# Designing an antibody Fv against a Methanocella CRM domain-containing protein

The target, a CRM domain-containing protein from Methanocella: METKRILELRGQAAKIEASTHVGKNGVTPSLIDELKRQLKDNKLIKVKLLKSAVEAMPREELAKELAEKTRSELIEVKGNTVVLFKR

The starting Fv, numbered sequentially along each chain: VH: QVQLVQSGAEVKKPGASVKVSCKASGYTFTKAAMHWVRQAPGQGLEWMGRIYPRSGITKYAPRLQDRVTMTRDTSTSTVYMELSSLRSEDTAVYYCARQEYGKNGNEKTLFYWGQGTTVTVSS VL: DVVMTQSPLSLPVTLGQPASISCKSSQSLYLIGFPNFLNWFQQRPGQSPRRLIYKVSIRDSGVPDRFSGSGSGTDFTLKISRVEAEDVGVYYCMQDLRPPYTFGQGTRLEIK

Structure prediction before any mutation:
């Protein structure tokens, strides 16, 4: 994905709210199924990493696992939010 | 400065279990993954799994998942790897390796290895 | 599993000359928003492994700048600009994108 396209998606992401939270149970199969559904519907989604999730696993590992298991592209990790895109 | 000190060499018979310890000393034990990697004599490196010591969450290599258990004791900054139903092909040097993460993923990380623990499985 | 294939497996080098080690992965190690998930380790004779490089090209603390890494996707290279006697050992690439994390077979670097 081109750098220009990533910056455009980050701009769009600034205008959306987190749709789903990752909690102390981390990245579960049910969470992945829900995120796949949201990506199918909205293409660009924002996921909130709760303090309990970040305490359980490093942010980098959470973001990597979310993107890999949803087969989506990681657009941004900012604070405790992860922006994913599929298409 | 982090040091990883592993338990001493072990000799086991086929069918037994071994439990290797890895004690971390130094300033931080947070935001880390502890990996276990083994090396059979004259061979390359095989990743066995990892544990996040803070939470106890584990991931094992599928080949070993039925025989390996990784645990930790946060009060002593120690992680353990237990391998059951030992076979001669489990003869190897077993390493723990600690990966520390930065706050934002773009910061430099630190990576340290223990001294290794030789496990010999023979009749 | 992601298979990591190194070449050459044996690398005799004259002191002071450059060395280059190739590592190829069976699957792309690229994830958008992250550097590629490719690491290089050095194991000197009789010692534990030591990480030299992570995220393709970032040298660990204390690693001399004669070591450099490059590549993307499935093709990666470790270079040593001028080989020194202390560089003797086995070099492993490793991917850490998809468990099980996997290593290449190793490249034995020797002074000829």
């Amino acid at each position: 994905m081109e750098t220009k396209r990533i910056l455009e998606l980050r701009g769009q992401a600034a205008k959306i709210e987190a749709s789903t939270h990752v909690g102390k149970n981390g990245v579960t199969p049910s969470l992945i199924d829900e995120l796949k559904r949201q990506l199918k519907d909205n293409k660009l989604i924002k996921v909130k990493l709760l303090k309990s999730a970040v305490e359980a696993m490093p942010r980098e590992e959470l973001a990597k696992e979310l993107a890999e298991k949803t087969r989506s592209e990681l657009i941004e990790v900012k604070g405790n939010t992860v922006v994913l895109f599929k298409r | 400065q982090v040091q990883l000190v592993q338990s001493g060499a072990e000799v086991k018979k086929p069918g037994a279990s071994v439990k290797v310890s890895c004690k971390a000393s130094g300033y931080t034990f947070t935001k880390a993954a502890m990996h276990w990697v083994r090396q059979a004599p004259g061979q390359g490196l095989e990743w066995m799994g990892r544990i996040y010591p803070r939470s106890g969450i584990t991931k094992y290599a599928p080949r070993l998942q039925d025989r390996v258990t990784m645990t930790r004791d946060t009060s002593t900054s120690t992680v353990y790897m237990e391998l059951s139903s030992l076979r001669s092909e489990d003869t190897a040097v077993y390493y723990c390796a600690r990966q520390e993460y930065g706050k934002n993923g773009n910061e430099k990380t630190l990576f340290y290895w223990g001294q290794g623990t030789t496990v010999t499985v023979s009749s | 599993d992601v298979v990591m294939t190194q070449s050459p497996l044996s690398l005799p080098v004259t002191l002071g000359q450059p060395a280059s080690i190739s590592c190829k992965s069976s699957q792309s190690l690229y994830l958008i928003g992250f550097p590629n998930f490719l690491n290089w380790f050095q194991q000197r004779p009789g010692q534990s492994p030591r990480r030299l490089i992570y995220k393709v090209s970032i040298r660990d603390s204390g690693v001399p700048d004669r070591f450099s890494g490059s590549g993307s996707g499935t093709d990666f290279t470790l270079k040593i600009s001028r080989v020194e006697a202390e560089d003797v050992g086995v070099y492993y690439c490793m991917q850490d994108l998809r468990p099980p994390y996997t290593f290449g077979q190793g490249t034995r670097l020797e002074i000829k």

All structures and binding outcomes here are computed predictions, and none has been measured.

## The light-chain CDR-L1 loop

What happens when light-chain Phe37, in CDR-L1, is mutated to Asn?

The variant scores far above the starting design and becomes the template, the design on which further mutations are made. Phe37 rests against Lys64 in a target helix, whereas Asn37 only grazes target Glu60 and Lys64, and the whole Fv shifts its pose. Heavy-chain Lys108 gains a salt bridge to target Glu60, heavy-chain Ile57 meets target Met57, and light-chain Leu31 reaches target Leu74. In exchange, heavy-chain Arg54 leaves target Glu55, and heavy-chain Tyr101 loses its hydrogen bond and packing with target Glu61.

Since Asn37 itself touches so little, the benefit is probably indirect: a smaller, polar side chain beside these charged residues may let the other loops settle more favorably.

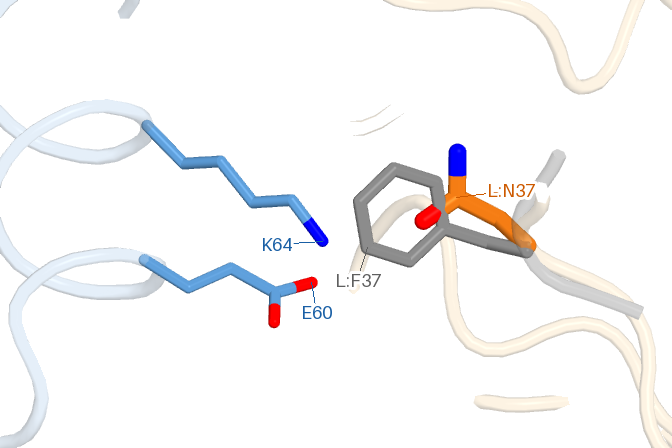
Light-chain Phe37 to Asn near target Glu60 and Lys64, with the old binder laid onto the new pose, the old side chain gray, the new one orange and target residues blue. Dashes in these pictures mark polar contacts in a single prediction; the description keeps to bonds found in a majority of the models.

How does the design fare with light-chain Ile32 to Val, in the same loop?

It scores about level with the template, so Ile32 stays. Isoleucine lies against a hydrophobic patch made of target Ile6, Leu74 and Ile75. Valine, one carbon smaller, keeps the latter two but no longer reaches Ile6. Either branched hydrophobic side chain seems adequate here.

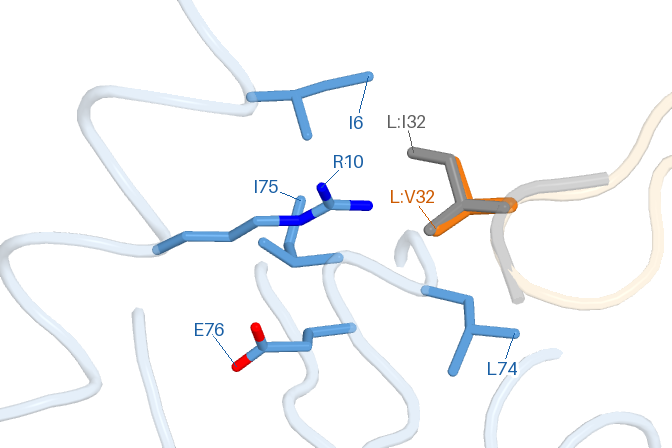
Light-chain Ile32 to Val, with target Ile6, Arg10, Leu74, Ile75 and Glu76.

## Around the target's Val54 to Lys64 stretch

What comes of mutating heavy-chain Asn106, in CDR-H3, to Trp?

The result is essentially a tie, and the mutation is not kept. Asn106 only brushes target Val54 and Arg59. Tryptophan hydrogen-bonds to the backbone of target Val54 and Met57 and lays its ring against Met57 and Pro58. The contacts do not explain why this brings no gain, but they show that a busier interface need not improve predicted binding.

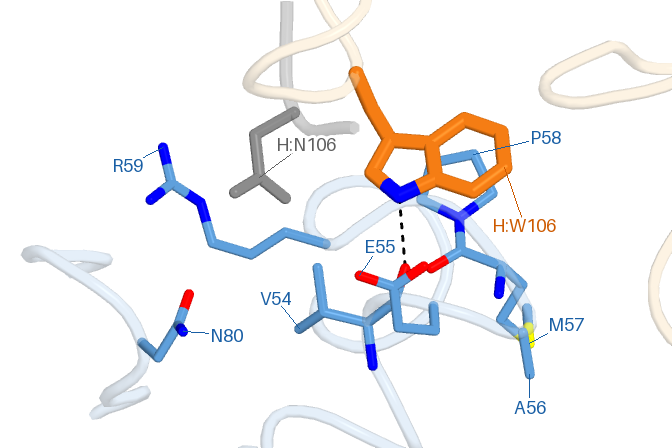
Heavy-chain Asn106 to Trp, beside target residues Val54 through Arg59 and Asn80.

Where does light-chain Phe34 to Asn, in CDR-L1, leave the design?

It scores below the template, and Phe34 is retained. The phenyl ring spans target Glu60, Ala63 and Lys64 on the helix and Leu74 and Val77 on the strand. Asparagine keeps only the contact with Lys64. Light-chain Ile32 picks up target Met1, but heavy-chain Ile57 loses target Met57, and the salt bridge from heavy-chain Lys108 to target Glu60 breaks.

A small amide probably cannot cover the largely nonpolar surface between helix and strand. The same substitution thus has opposite effects at light-chain positions 34 and 37.

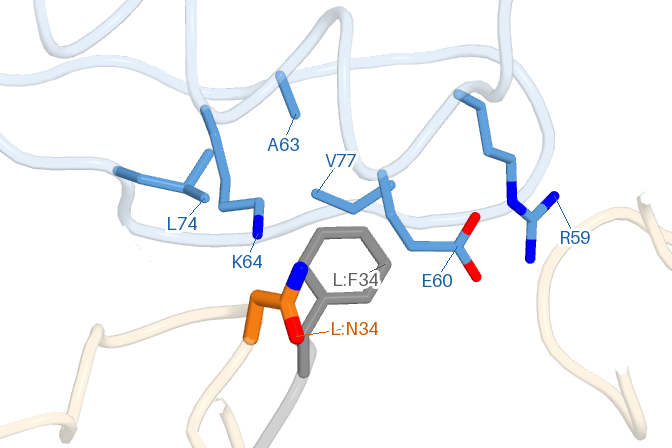
Light-chain Phe34 to Asn, among target Arg59, Glu60, Ala63, Lys64, Leu74 and Val77.

What is the effect of heavy-chain Lys108 to His, in CDR-H3?

This variant scores below the template and is set aside. Lysine forms a salt bridge with target Glu60, while histidine makes no lasting contact with the target. Histidine is shorter and mostly uncharged at neutral pH, so it likely lacks both the reach and the charge to pair with that carboxylate.

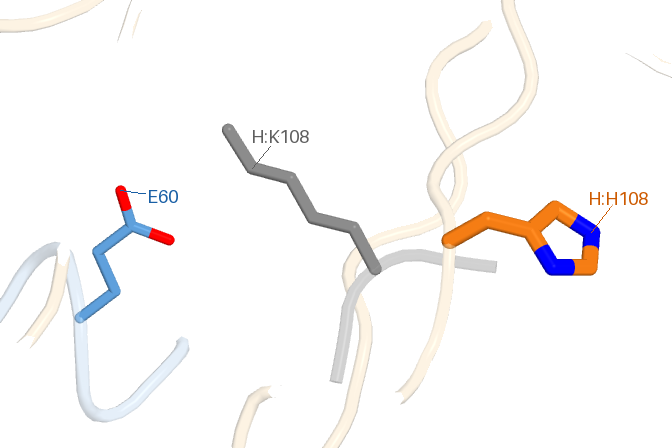
Heavy-chain Lys108 to His, with target Glu60.

How does light-chain Leu97 to Glu, in CDR-L3, compare with the template?

It scores below, so Leu97 remains. Leucine uses its backbone to hydrogen-bond with target Lys64, whereas glutamate puts a negative charge near the likewise negative target Glu60. That residue changes partners, losing its salt bridge to heavy-chain Lys108 while gaining one to light-chain Lys55 and a hydrogen bond to light-chain Asn37. Light-chain Ile32 also comes off target Ile75. Charge repulsion is a plausible cause of the decline, and the new pairings apparently do not make up for it.

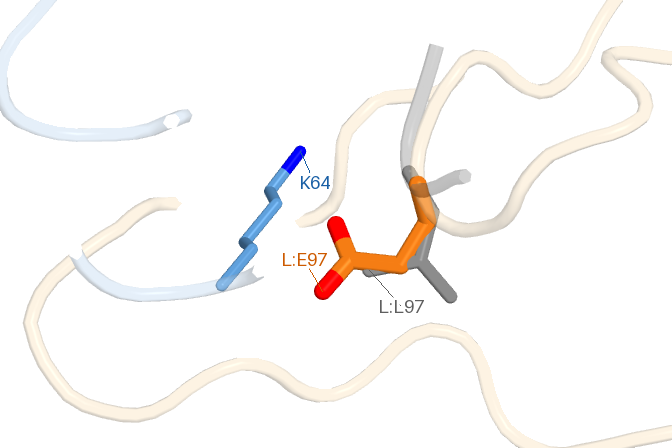
Light-chain Leu97 to Glu, with target Lys64.

## CDR-H2 and CDR-L1

What follows from heavy-chain Ser55 to Met, in CDR-H2?

The two designs score about the same, and serine is kept. Ser55 sits against target Ala56 and hydrogen-bonds to its backbone. Methionine has no hydroxyl to make that bond and only skims target Lys24, Asn25 and Ala56. This suggests that the serine's hydrogen bond is not essential to predicted binding.

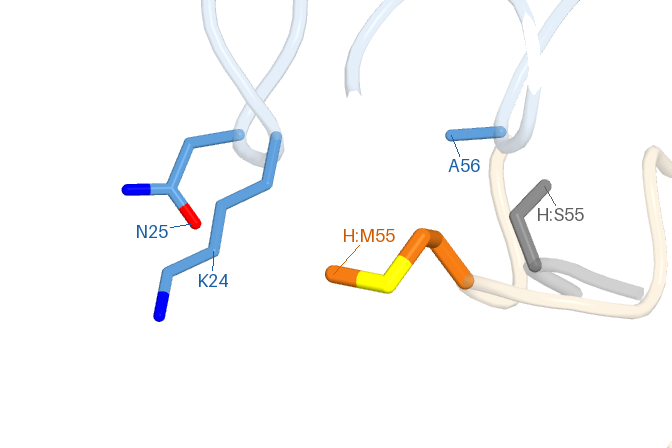
Heavy-chain Ser55 to Met, near target Lys24, Asn25 and Ala56.

How does the design respond to light-chain Gly33 to Ala, in CDR-L1?

It scores above the template and replaces it, so Ala33 is carried forward along with Asn37. Glycine has no stable contact with the target. Alanine makes a backbone-to-backbone hydrogen bond with target Leu74 and nestles against Leu74 and Glu76 on the strand. Light-chain Ile32 gains target Met1, while contacts lapse between heavy-chain Ile57 and target Met57, light-chain Leu31 and target Leu74, and light-chain Phe34 and target Ala63.

Glycine has the same backbone hydrogen-bonding groups, so the added methyl may work by restricting the loop to a shape that pairs with the strand, as well as by supplying a little packing.

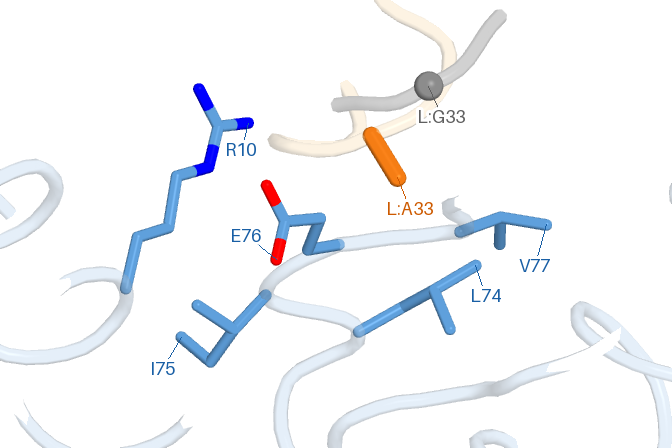
Light-chain Gly33 to Ala, with target Arg10, Leu74, Ile75, Glu76 and Val77.

What about light-chain Pro35 to Gly, two positions along the loop?

The variant scores on a par with the new template, which keeps its proline. Neither residue holds a contact with the target. Exchanging the most constrained residue for the most flexible one could loosen a loop, but the predicted binding does not appear to depend on rigidity at this position.

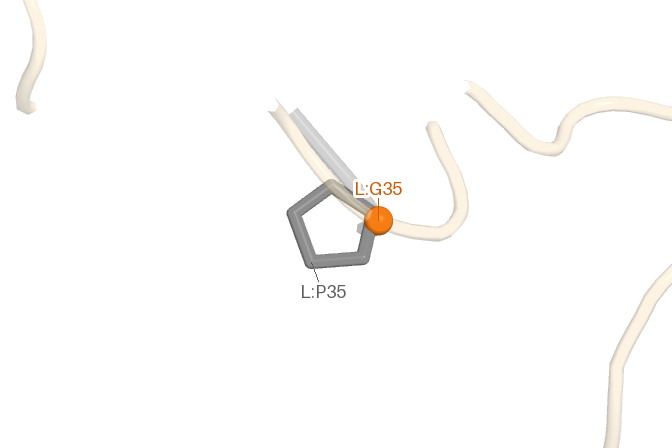
Light-chain Pro35 to Gly, with no target residue close enough to be drawn.

## The heavy-chain loops

What does heavy-chain Leu110 to Tyr do in CDR-H3?

This round ends about even, and the template is unchanged. Leucine does not steadily engage the target, and neither does tyrosine. The aromatic ring and hydroxyl seem to find no partner across the interface.

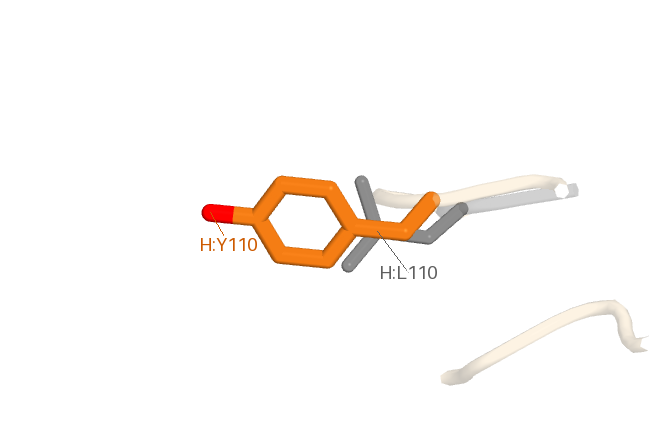
Heavy-chain Leu110 to Tyr, with no target residue near enough to show.

How does heavy-chain Gly102 to Pro, also in CDR-H3, turn out?

It scores neither clearly above nor clearly below the template, so Gly102 stays. Both residues lack a persistent target contact. Proline restricts the backbone, but unlike alanine at light-chain position 33 it creates no new interaction, which suggests that replacing a glycine is not useful in itself.

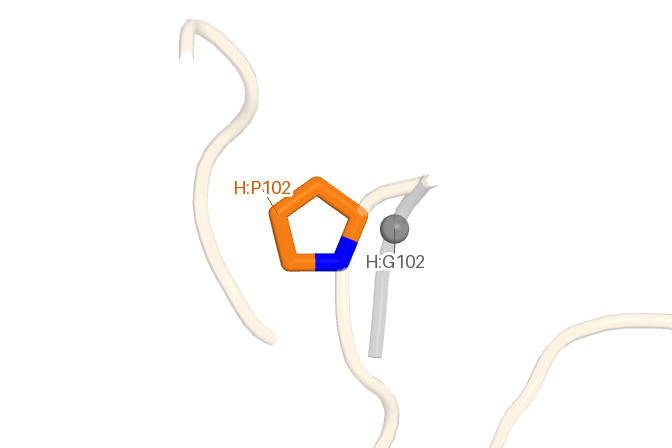
Heavy-chain Gly102 to Pro, with no target residue within drawing range.

What results from heavy-chain Arg50 to Tyr, in CDR-H2?

The variant roughly matches the template and is not adopted. Arginine lightly touches target Met57 and Glu61, and tyrosine keeps only a glancing contact with Met57. Heavy-chain Lys108 meanwhile gains a salt bridge to target Glu61. Arg50 may contribute little to begin with, or the new bridge may offset its removal.

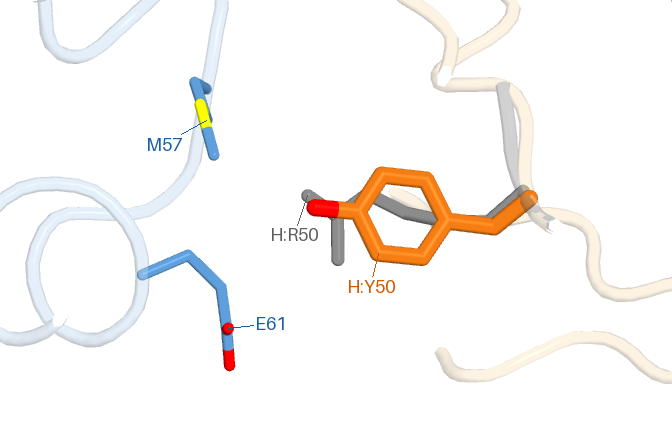
Heavy-chain Arg50 to Tyr, with target Met57 and Glu61.

## Side chains facing target Ile6, Met57 and Glu68

What happens with light-chain Tyr30 to Asn, in CDR-L1?

The design scores below the template, and tyrosine is retained. Tyr30 only just reaches target Ile6, and asparagine has no settled target contact. A salt bridge appears between heavy-chain Arg54 and target Glu55 without rescuing the variant. So faint a lost contact hardly explains the result, though the ring might help to support the shape of CDR-L1.

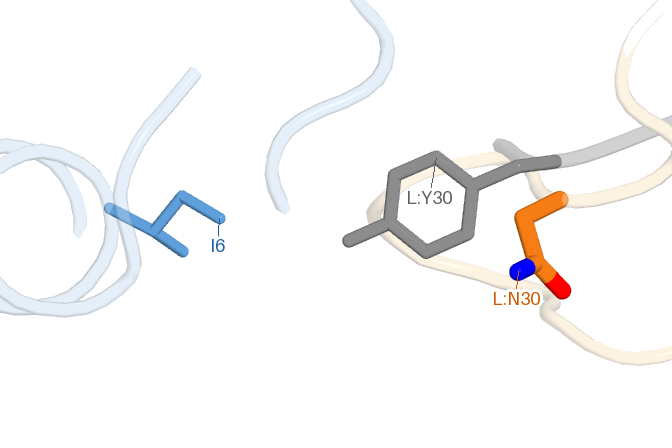
Light-chain Tyr30 to Asn, with target Ile6.

Where does heavy-chain Arg50 to Trp, in CDR-H2, place the design?

It scores about level with the template, so Arg50 stays. In place of arginine's marginal contacts with target Met57 and Glu61, tryptophan presses against Met57. Heavy-chain Tyr52 also gains target Ala56, and heavy-chain Tyr101 recovers its hydrogen bond and packing with target Glu61. These additions bring no clear benefit, and with Arg, Tyr and Trp all faring alike, the position appears to tolerate quite different large side chains.

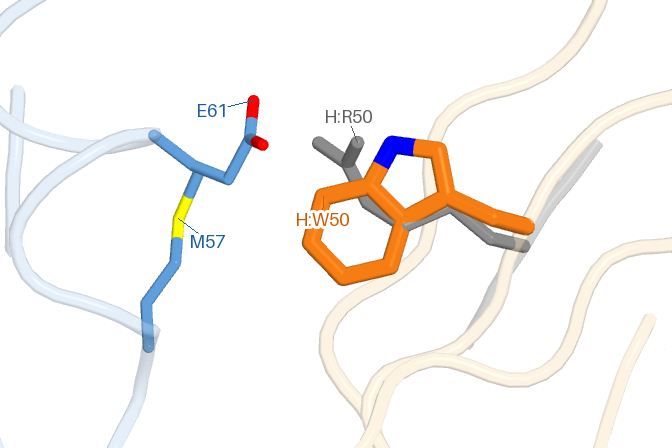
Heavy-chain Arg50 to Trp, with target Met57 and Glu61.

What is the outcome of light-chain Arg98 to Tyr, in CDR-L3?

The mutation scores below the template and is dropped. Arginine lies against target Glu68, whereas tyrosine fails to hold any target contact. Target Lys64 also loses its packing with light-chain Leu31 and its hydrogen bond to the backbone of light-chain Asp96. In return, light-chain Leu97 leans on target Lys64, and the backbone of heavy-chain Asn104 bonds to target Arg59. A long, positive side chain probably suits the acidic Glu68 and may help keep the light chain seated on the helix.

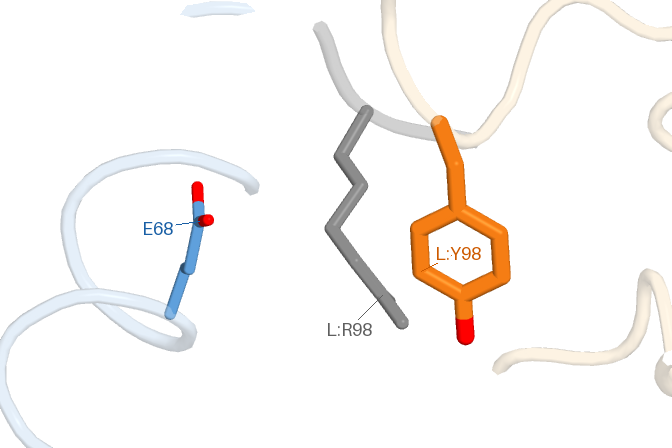
Light-chain Arg98 to Tyr, with target Glu68.

## The whole interface

The best design overall carries light-chain Phe37 to Asn and light-chain Gly33 to Ala. It scores far above the starting design, and its interface is predicted with confidence.

Its sequence: VH: QVQLVQSGAEVKKPGASVKVSCKASGYTFTKAAMHWVRQAPGQGLEWMGRIYPRSGITKYAPRLQDRVTMTRDTSTSTVYMELSSLRSEDTAVYYCARQEYGKNGNEKTLFYWGQGTTVTVSS VL: DVVMTQSPLSLPVTLGQPASISCKSSQSLYLIAFPNNLNWFQQRPGQSPRRLIYKVSIRDSGVPDRFSGSGSGTDFTLKISRVEAEDVGVYYCMQDLRPPYTFGQGTRLEIK

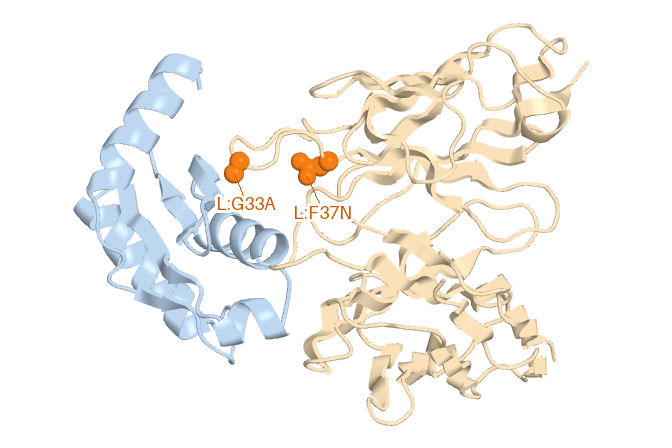
The whole final complex, with the target pale blue, the binder pale orange and the mutated side chains, light-chain Ala33 and Asn37, as orange spheres.

The predictions favor a binder whose CDR-L1 fits against both the target helix bearing Glu60 and Lys64 and the strand from Leu74 to Val77. On the light chain, that means a branched hydrophobic residue at 32, alanine at 33 to pair with the strand, and phenylalanine at 34 to span helix and strand. Tyrosine is preferred to asparagine at light-chain 30. Light-chain 37 does better with a small, polar asparagine, which in the final model hydrogen-bonds to target Lys64, as does the backbone of light-chain Asp96.

Near the target's glutamates, the predictions favor long, positive side chains: light-chain Arg98 by Glu68, and heavy-chain Lys108, although its salt bridge to Glu60 is not among the final model's contacts. Heavy-chain Lys31, Tyr52, Ser55 and Tyr101 cover target Val54 through Pro58, where the larger side chains tried at heavy-chain 50, 55 and 106 offer no predicted advantage.

The changes to avoid, by these predictions, are restoring the bulky phenylalanine at light-chain 37, trading the rings at light-chain 30 or 34 for asparagine, placing a negative charge at light-chain 97 near target Glu60, and giving up the positive side chains at light-chain 98 or heavy-chain 108.